# Side-chain changes in a nanobody designed against ribosomal protein bL21

The starting design was a nanobody (VHH) modelled against bL21, a protein of the large ribosomal subunit, with its CDR2 region lying along one of the target's strands. All structures and binding effects described here were predicted by computation, and none was measured in a laboratory.

Target sequence: MYAIIETGGKQYRVENGSTIQVPSLPGDVGGTIQLDHVRLVHGDSGLLIGQPLVPGAKVTAEIVRHGRTRSITVFKKKRRKNYRRTRGHRQGFTQLRVTGIATA

Starting nanobody: DVQLVESGGGLVQAGGSLRLSCAASGFKDDDYFHYWGRQAPGKGREWVSGIFPVFYVNAYAKSVKGRFTISRDNAKNTLYLQMNNLKPEDTALYYCARADHEGGHYDYWGQGTQVTVSS

Folding the sequences together gives this model.
Amino acid sequence: MYAIIETGGKQYRVENGSTIQVPSLPGDVGGTIQLDHVRLVHGDSGLLIGQPLVPGAKVTAEIVRHGRTRSITVFKKKRRKNYRRTRGHRQGFTQLRVTGIATA
Amino acid sequence: DVQLVESGGGLVQAGGSLRLSCAASGFKDDDYFHYWGRQAPGKGREWVSGIFPVFYVNAYAKSVKGRFTISRDNAKNTLYLQMNNLKPEDTALYYCARADHEGGHYDYWGQGTQVTVSS
């Protein structure tokens, strides 16, 4: 069973146990995320295609961790580390583990 | 200026329900993360639930999973927290907040609404 979800302007193909990284979300590790923009569910009973969303479908995930990606080049960092702009290039993310895909 | 005003708190017996509201003004876009926190007497603040409309995400703390539901009415610029099956440990000052997704700016806070759950 898998689903196509949309979050943060991106689509993700997920199944139970999938790990995805999304833009930073608040919440503690171990907290629950519900993703309710489900475009498609392919289950044992067949294919549900959203028009544009599959009614009542939800993907549940657990917060695994929060992190950041490095986006600053070495020269910029050394010369301008006190500038507000140099700090604005690190992007945070939240890593989620999918724990359930449900339909209405 | 941003204002957040909570309402809907009160005294309720264990097992009961309450619906909190947070009316907002001064926000012009949906880039903010909308959340509820709470602070019990003598304890630190606890994050409870959040919604991020641009990402189509609702989030819940472990302690409230399955009992609380967050929702938002964009037309009224109002955030809701439906609280079911309330327990004495849910007793706290509940406040709504908004945070910039970028994480570098201030959270905006309401003054809070008291929820008291009796045994």
């Amino acid at each position: 069973m898998y689903a196509i979800i949309e979050t943060g302007g991106k689509q993700y193909r997920v199944e139970n146990g999938s790990t995805i990284q999304v833009p930073s979300l608040p919440g503690d590790v171990g907290g629950t995320i519900q993703l309710d923009h489900v475009r498609l569910v392919h289950g044992d009973s067949g294919l549900l295609i959203g028009q544009p969303l599959v009614p009542g479908a939800k993907v549940t995930a657990e917060i695994v961790r929060h992190g950041r990606t490095r986006s600053i080049t070495v020269f910029k960092k050394k010369r301008r580390k006190n500038y507000r702009r140099t700090r604005g290039h690190r992007q945070g993310f939240t890593q989620l583990r999918v724990t359930g895909i449900a339909t209405a | 200026d941003v204002q957040l005003v909570e309402s809907g708190g009160g005294l309720v017996q264990a097992g009961g329900s309450l619906r909190l509201s947070c009316a907002a003004s001064g926000f012009k876009d949906d880039d903010y993360f909308h959340y509820w926190g709470r602070q019990a007497p003598g304890k630190g603040r606890e994050w409870v639930s959040g919604i991020f409309p641009v990402f189509y995400v609702n989030a819940y703390a472990k302690s409230v999973k399955g009992r609380f539901t967050i929702s938002r009415d964009n037309a009224k610029n109002t955030l809701y927290l439906q609280m079911n099956n309330l327990k004495p440990e849910d007793t706290a000052l509940y406040y709504c907040a908004r945070a910039d997704h970028e994480g570098g700016h201030y959270d905006y806070w309401g003054q809070g609404t008291q929820v008291t759950v009796s045994s």

Residues are numbered sequentially along each chain, without an antibody numbering scheme. Binder Asn58 and Tyr60 formed backbone-to-backbone hydrogen bonds with target Gln34 and Thr32, respectively. Binder Phe55 made a backbone hydrogen bond to target Thr7 and rested on Gly8 and Pro23. Beside it, binder Tyr56 lay against target His37, and binder Val57 against target Leu25 and Ile33. Binder Phe33 and Trp47 both met target Pro26, while the framework's Lys62 and Lys65 touched target Gly30 and Thr32.

Each step altered the best design so far, called the parent sequence, and was compared with it.

## His101 to Leu

As far as predicted binding went, changing binder His101 to Leu was detrimental. This CDR3 histidine had no stable contact with the target, yet the leucine variant could not be placed reliably. The contacts did not explain the loss.

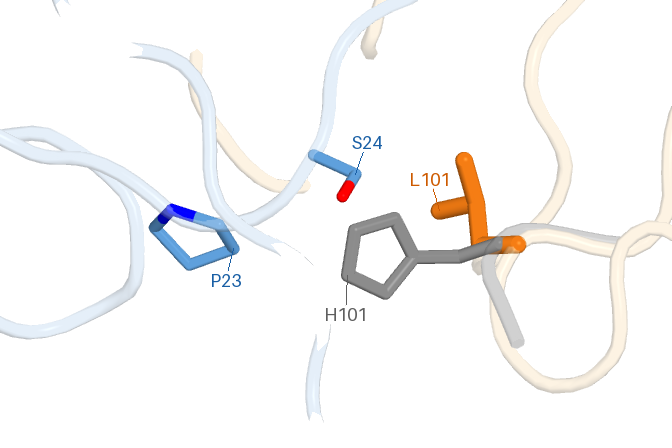
His101 to Leu is overlaid on the earlier pose near target Pro23 and Ser24, with the old side chain gray, the new one orange and target residues blue. Dashes in these pictures mark polar contacts in a single prediction; only those that persist from model to model count as bonds in the text.

## His101 to Ile

The His101 to Ile mutant was expected to bind less avidly than the parent sequence. Its position on the target was also uncertain. Two similar results with aliphatic residues suggested that histidine might help shape the binder's own loop, and it was retained.

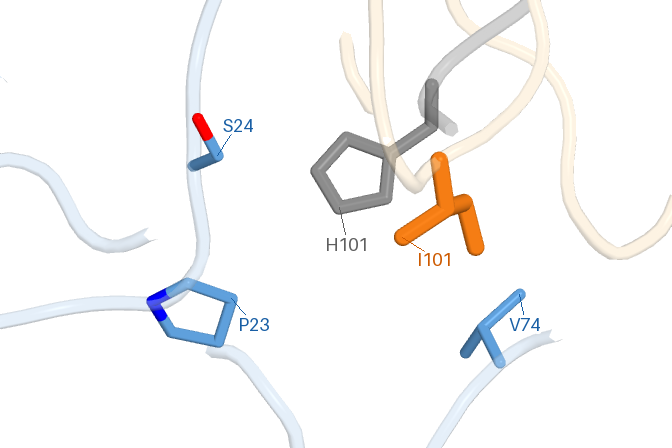
His101 to Ile is shown with target Pro23, Ser24 and Val74.

## Asn58 to Thr

The Asn58 to Thr variant was predicted to bind about as tightly as the parent sequence. Threonine preserved the hydrogen bond to target Gln34, which joined backbone atoms and so presumably did not require asparagine's side chain. The change was not kept.

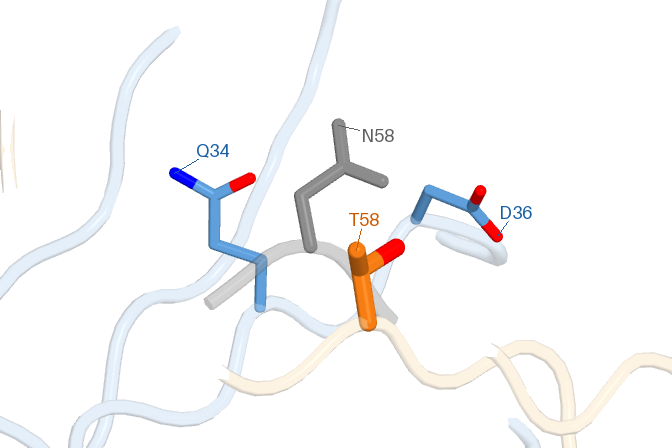
Asn58 to Thr is shown with target Gln34 and Asp36.

## Phe55 to Ser, Ala59 to Ile and His101 to Thr

With Phe55 changed to Ser, Ala59 to Ile and His101 to Thr, the modelled complex weakened. In the parent sequence, Phe55 had covered target Gly8 and Pro23, Ala59 had grazed target Pro26, Thr32 and Ile33, and His101 had no regular partner. The variant gave no dependable pose. Lost aromatic packing, crowding at position 59 or an altered CDR3 could each have contributed.

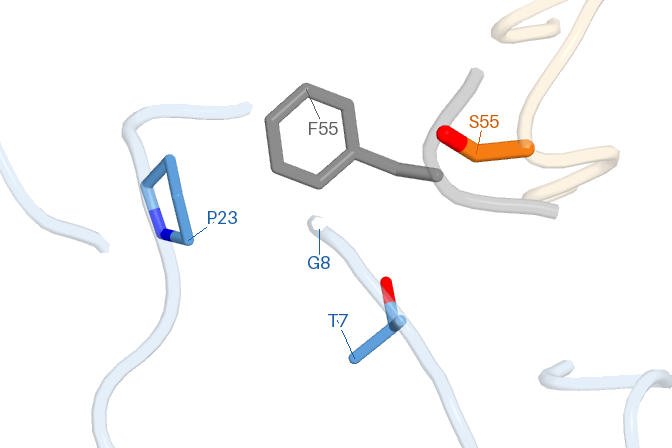
Phe55 to Ser is overlaid on the earlier pose beside target Thr7, Gly8 and Pro23.

## Val57 to Met

For Val57 to Met, the prediction was that binding went up. Valine had reached target Leu25 and Ile33; methionine kept both and extended to Thr7, Val22 and Leu35. Its longer, flexible side chain probably filled this largely hydrophobic patch more completely. Met57 was carried forward.

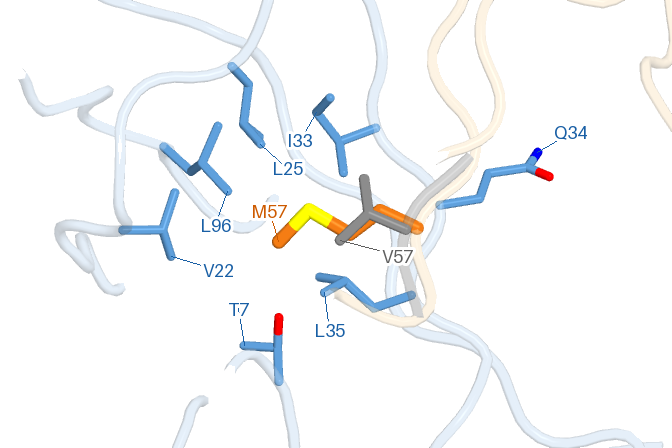
Val57 to Met is shown among target Thr7, Val22, Leu25, Ile33, Leu35 and Leu96.

## Met57 to His

Our calculations indicated that Met57 to His strongly disfavored complex formation. Whereas methionine had nestled among target Val22, Leu25, Ile33 and Leu35, the histidine variant had no convincing placement. A rigid, polar ring was likely a poor match for aliphatic side chains, which offer no hydrogen bonds to repay the cost of shedding water. Methionine stayed.

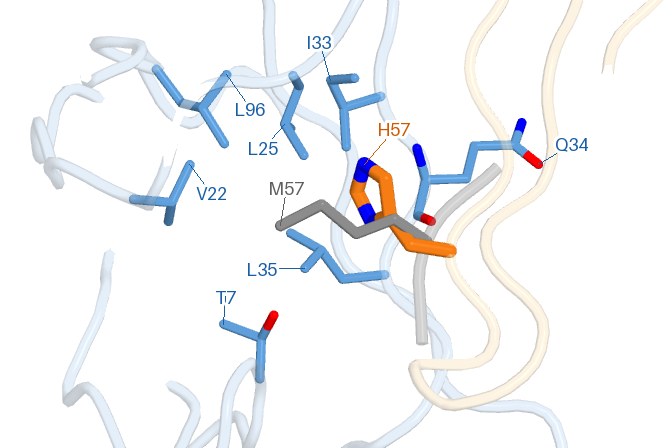
Met57 to His is overlaid on the earlier pose among target Val22, Leu25, Ile33 and Leu35.

## Phe33 to Ala, Tyr56 to Gly and Asn58 to Thr

For predicted binding, combining binder Phe33 to Ala, Tyr56 to Gly and Asn58 to Thr was highly detrimental. Phe33 had rested on target Pro26. In the Met57 background, Tyr56 had lain against target Glu6 and His37 and shared a backbone hydrogen bond with Asp36. No reliable arrangement emerged for the variant. Since Thr58 had earlier been neutral, removal of the aromatic rings seemed the likelier cause, although their effects could not be separated.

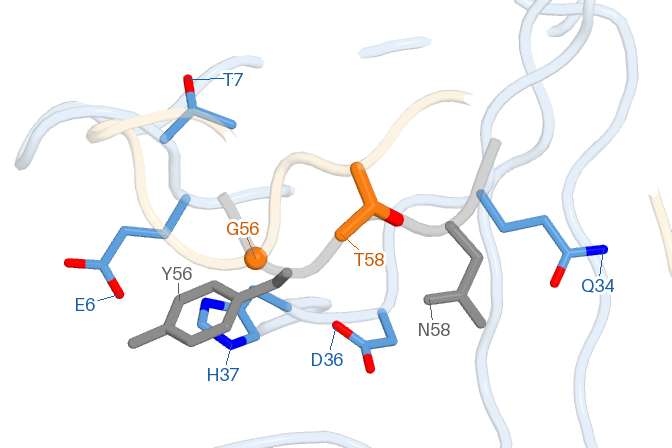
Tyr56 to Gly and Asn58 to Thr are shown with target Glu6, Gln34, Asp36 and His37.

## Tyr56 to Trp

The Tyr56 to Trp mutant was expected to bind much as the parent sequence did. Tryptophan still lay against target Glu6 and His37, although the backbone bond to Asp36 disappeared. The site apparently accepted a larger ring without rewarding it, and tyrosine remained.

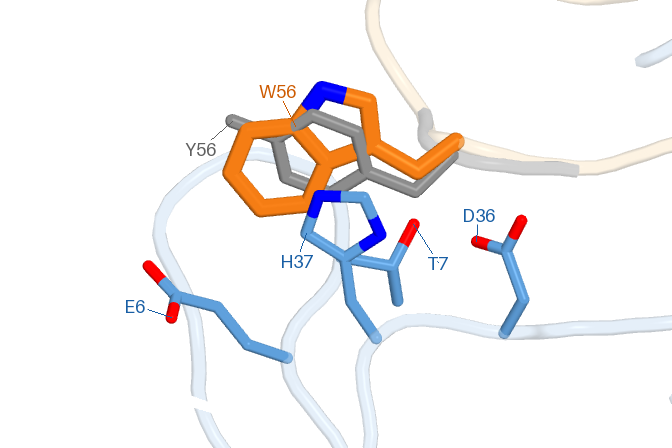
Tyr56 to Trp is shown with target Glu6, Thr7, Asp36 and His37.

## Phe52 to Gly

The Phe52 to Gly variant was predicted to bind far less tightly than the parent sequence. The phenyl ring had covered target Leu25 and Pro26, and without it the binder could not be positioned with confidence. Glycine probably both removed a hydrophobic contact and loosened CDR2. The change was discarded.

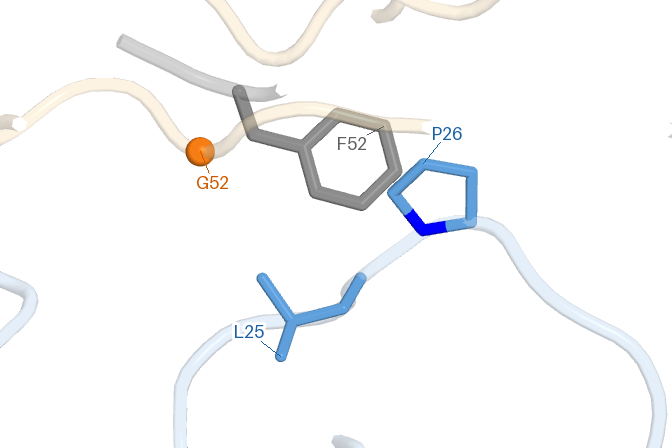
Phe52 to Gly is shown with target Leu25 and Pro26.

## Asn58 to Ile

Owing to the change of Asn58 to Ile, the modelled complex strengthened. The backbone bond to target Gln34 persisted and the residue gained no partner, so the contacts left the improvement unexplained. Branching at the beta carbon favors strand conformations, but threonine shares that feature and had been neutral. Isoleucine's greater hydrophobicity or the new Met57 background may have mattered. Ile58 was carried forward.

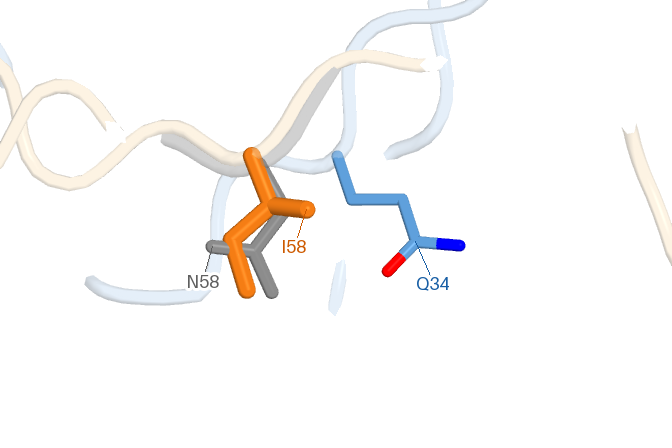
Asn58 to Ile is shown with target Gln34.

## Val54 to Tyr

For Val54 to Tyr, predicted binding was sharply up. Valine had only brushed target Gly8, whereas tyrosine packed against it and formed a backbone-to-backbone hydrogen bond with it. Glycine leaves its backbone accessible, so a flat ring could plausibly settle there and bring the two loops together. Tyr54 joined the parent sequence.

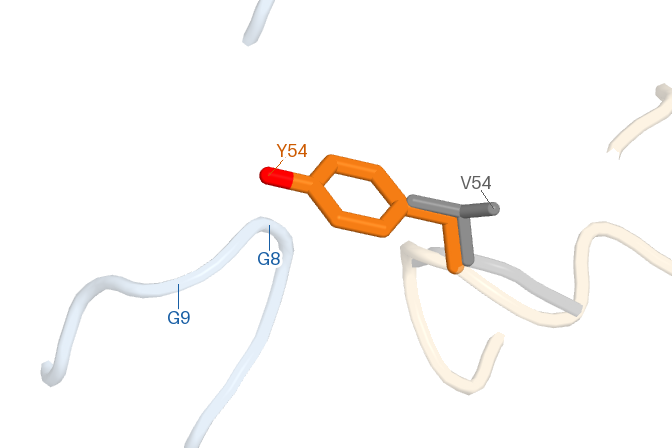
Val54 to Tyr is shown with target Gly8 and Gly9.

## Tyr56 to Arg

Our calculations indicated that Tyr56 to Arg disfavored complex formation. Arginine kept tyrosine's contact with target His37 but lost the one with Glu6, forming no salt bridge despite their opposite charges. Losing touch with Glu6 may have accounted for the decline, and the change was dropped.

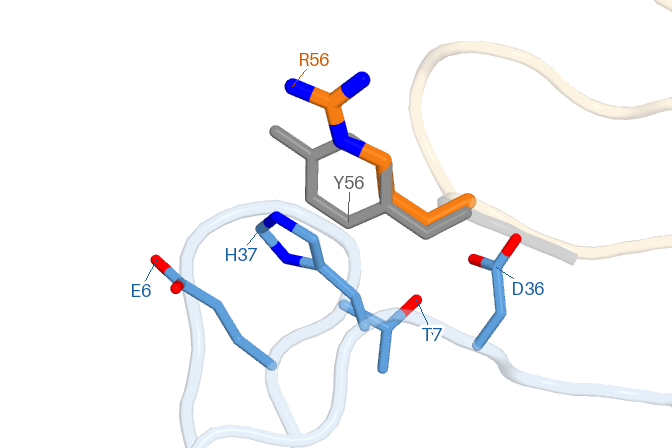
Tyr56 to Arg is shown with target Glu6, Thr7, Asp36 and His37.

## Phe55 to Leu, Tyr56 to Ser and His101 to Ile

As far as computed binding went, the combination of Phe55 to Leu, Tyr56 to Ser and His101 to Ile was severely detrimental. Leu55 retained the backbone bond to target Thr7 and the contact with Pro23, but lost Gly8 and Leu25. Ser56 touched and hydrogen-bonded to target His37 but no longer reached Glu6, while Ile101 had no lasting contact. Elsewhere, binder Met57 exchanged target Leu25 for Leu96, and binder Lys62 gained target Gly30.

Reduced coverage of target Leu25 and Glu6 may have been costly, but Ile101 had already been unfavorable alone, so no single change could be blamed. None was kept.

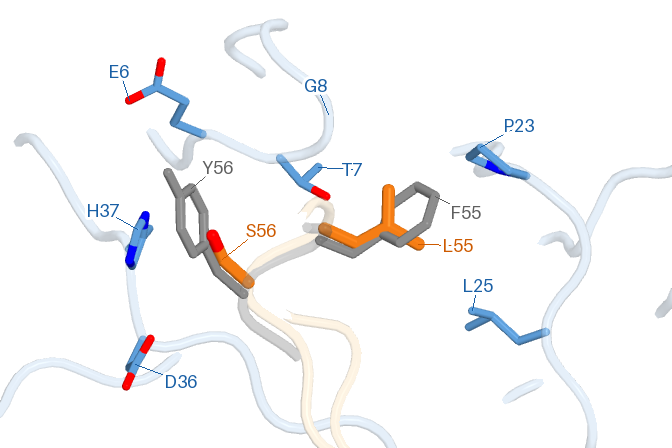
Phe55 to Leu and Tyr56 to Ser are shown with target Glu6, Thr7, Gly8, Pro23, Leu25 and His37.

## Phe52 to Tyr, Phe55 to Leu and Tyr56 to Asn

The mutant combining Phe52 to Tyr, Phe55 to Leu and Tyr56 to Asn was expected to bind more avidly than the parent sequence. Tyr52 preserved the packing against target Leu25 and Pro26 and added a hydrogen bond to the Pro26 backbone. Leu55 gave up target Gly8 but held Thr7, Pro23 and, this time, Leu25. Asn56 stayed against target His37 and hydrogen-bonded both to it and to the Glu6 backbone. The pose shifted, with binder Trp47 gaining target Asp28 and binder Met57 gaining target Leu96.

Adding hydrogen bonds while preserving most of the hydrophobic packing was a plausible source of the gain, though no variant isolated any one change. All three were carried forward.

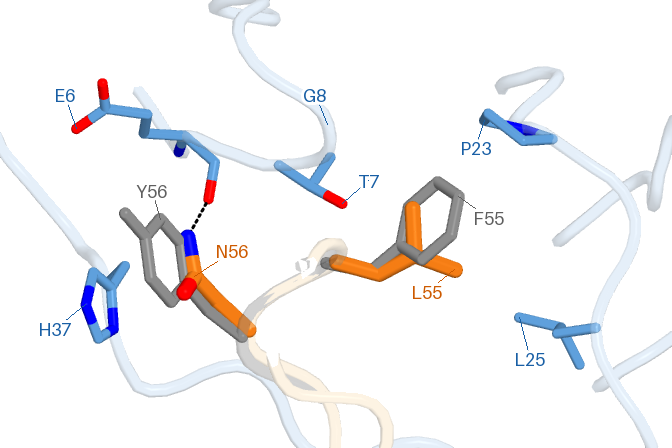
Phe55 to Leu and Tyr56 to Asn are shown near target Glu6, Thr7, Pro23, Leu25 and His37, with the old binder overlaid on the new pose.

## Tyr106 to Arg

The Tyr106 to Arg variant was predicted to bind about as tightly as the parent sequence. This CDR3 tyrosine had leaned on target Tyr83 and Arg84, whereas arginine found no consistent partner. The contact therefore appeared to contribute little. Tyrosine was retained.

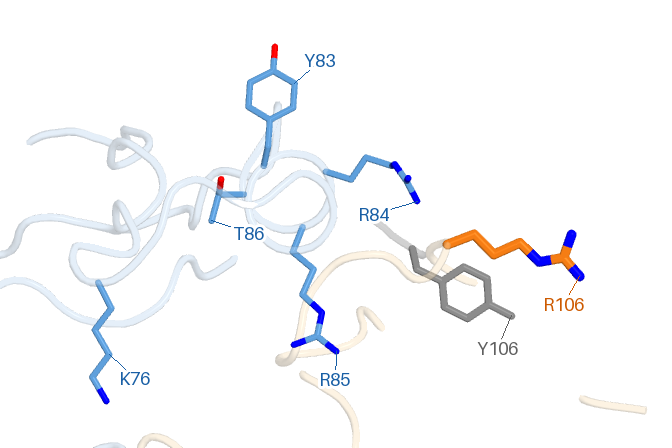
Tyr106 to Arg is shown with target Lys76, Tyr83, Arg84, Arg85 and Thr86.

## His105 to Glu

After the change of His105 to Glu, the modelled complex held about as well as before. Histidine had only skimmed target Thr86. Although the pose shifted, glutamate made no persistent contact, so its negative charge apparently gained nothing from this arginine-rich part of the target. It was not adopted.

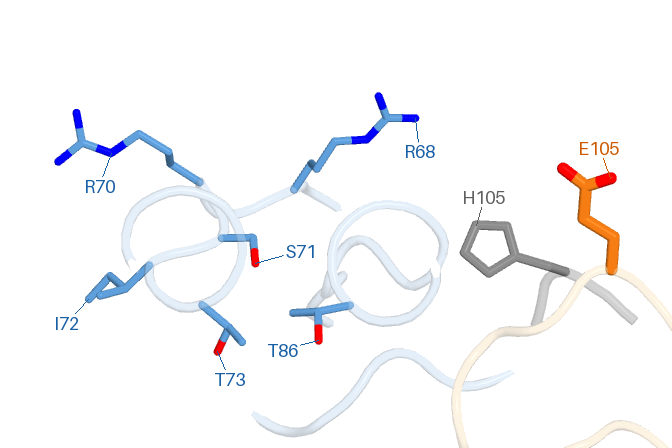
His105 to Glu is shown with target Arg68, Arg70, Ser71, Ile72, Thr73 and Thr86.

## His105 to Gln

For His105 to Gln, predicted binding was essentially flat. The faint contact with target Thr86 again went unreplaced. Similar outcomes with charged and neutral replacements suggested that this position was peripheral, and the parent sequence stood.

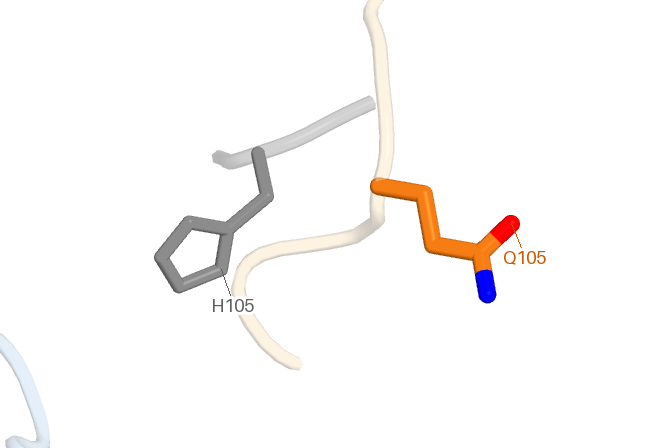
His105 to Gln is shown with the old binder overlaid on the new pose and no target residue near enough to draw.

## The final design and what the target favored

The best design combined Phe52 to Tyr, Val54 to Tyr, Phe55 to Leu, Tyr56 to Asn, Val57 to Met and Asn58 to Ile, all in CDR2. It was predicted to bind far better than the starting nanobody, and its interface was modelled with confidence.

Final nanobody: DVQLVESGGGLVQAGGSLRLSCAASGFKDDDYFHYWGRQAPGKGREWVSGIYPYLNMIAYAKSVKGRFTISRDNAKNTLYLQMNNLKPEDTALYYCARADHEGGHYDYWGQGTQVTVSS

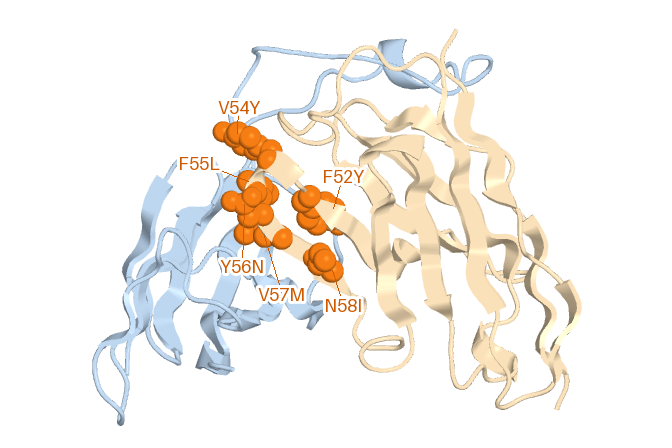
The whole final complex is shown with the target pale blue, the binder pale orange and the side chains that differ from the start as orange spheres.

The predictions favored an interface carried by CDR2 and the neighboring framework, with binder positions 58 and 60 paired through their backbones to target Gln34 and Thr32. The clearest individual preferences were for a long, flexible hydrophobic residue at position 57, facing target Val22, Ile33 and Leu35, and for tyrosine at position 54, against target Gly8. Isoleucine was preferred at position 58, for less evident reasons.

The models also favored an aromatic ring at position 52 over target Leu25 and Pro26, with binder Phe33, Tyr35 and Trp47 gathered around the same proline. Position 55 appeared to suit a hydrophobic residue spanning target Pro23 and Leu25, and position 56 a residue engaging both target Glu6 and His37, whether through ring packing or hydrogen bonds. Tyr52, Leu55 and Asn56 were supported only as a set.

The predictions argued against a polar ring at binder position 57, glycine at 52, arginine at 56 and leucine or isoleucine at 101, as well as combinations that reduced interface aromatics to glycine, alanine or serine. They were largely indifferent to the changes tried at positions 105 and 106.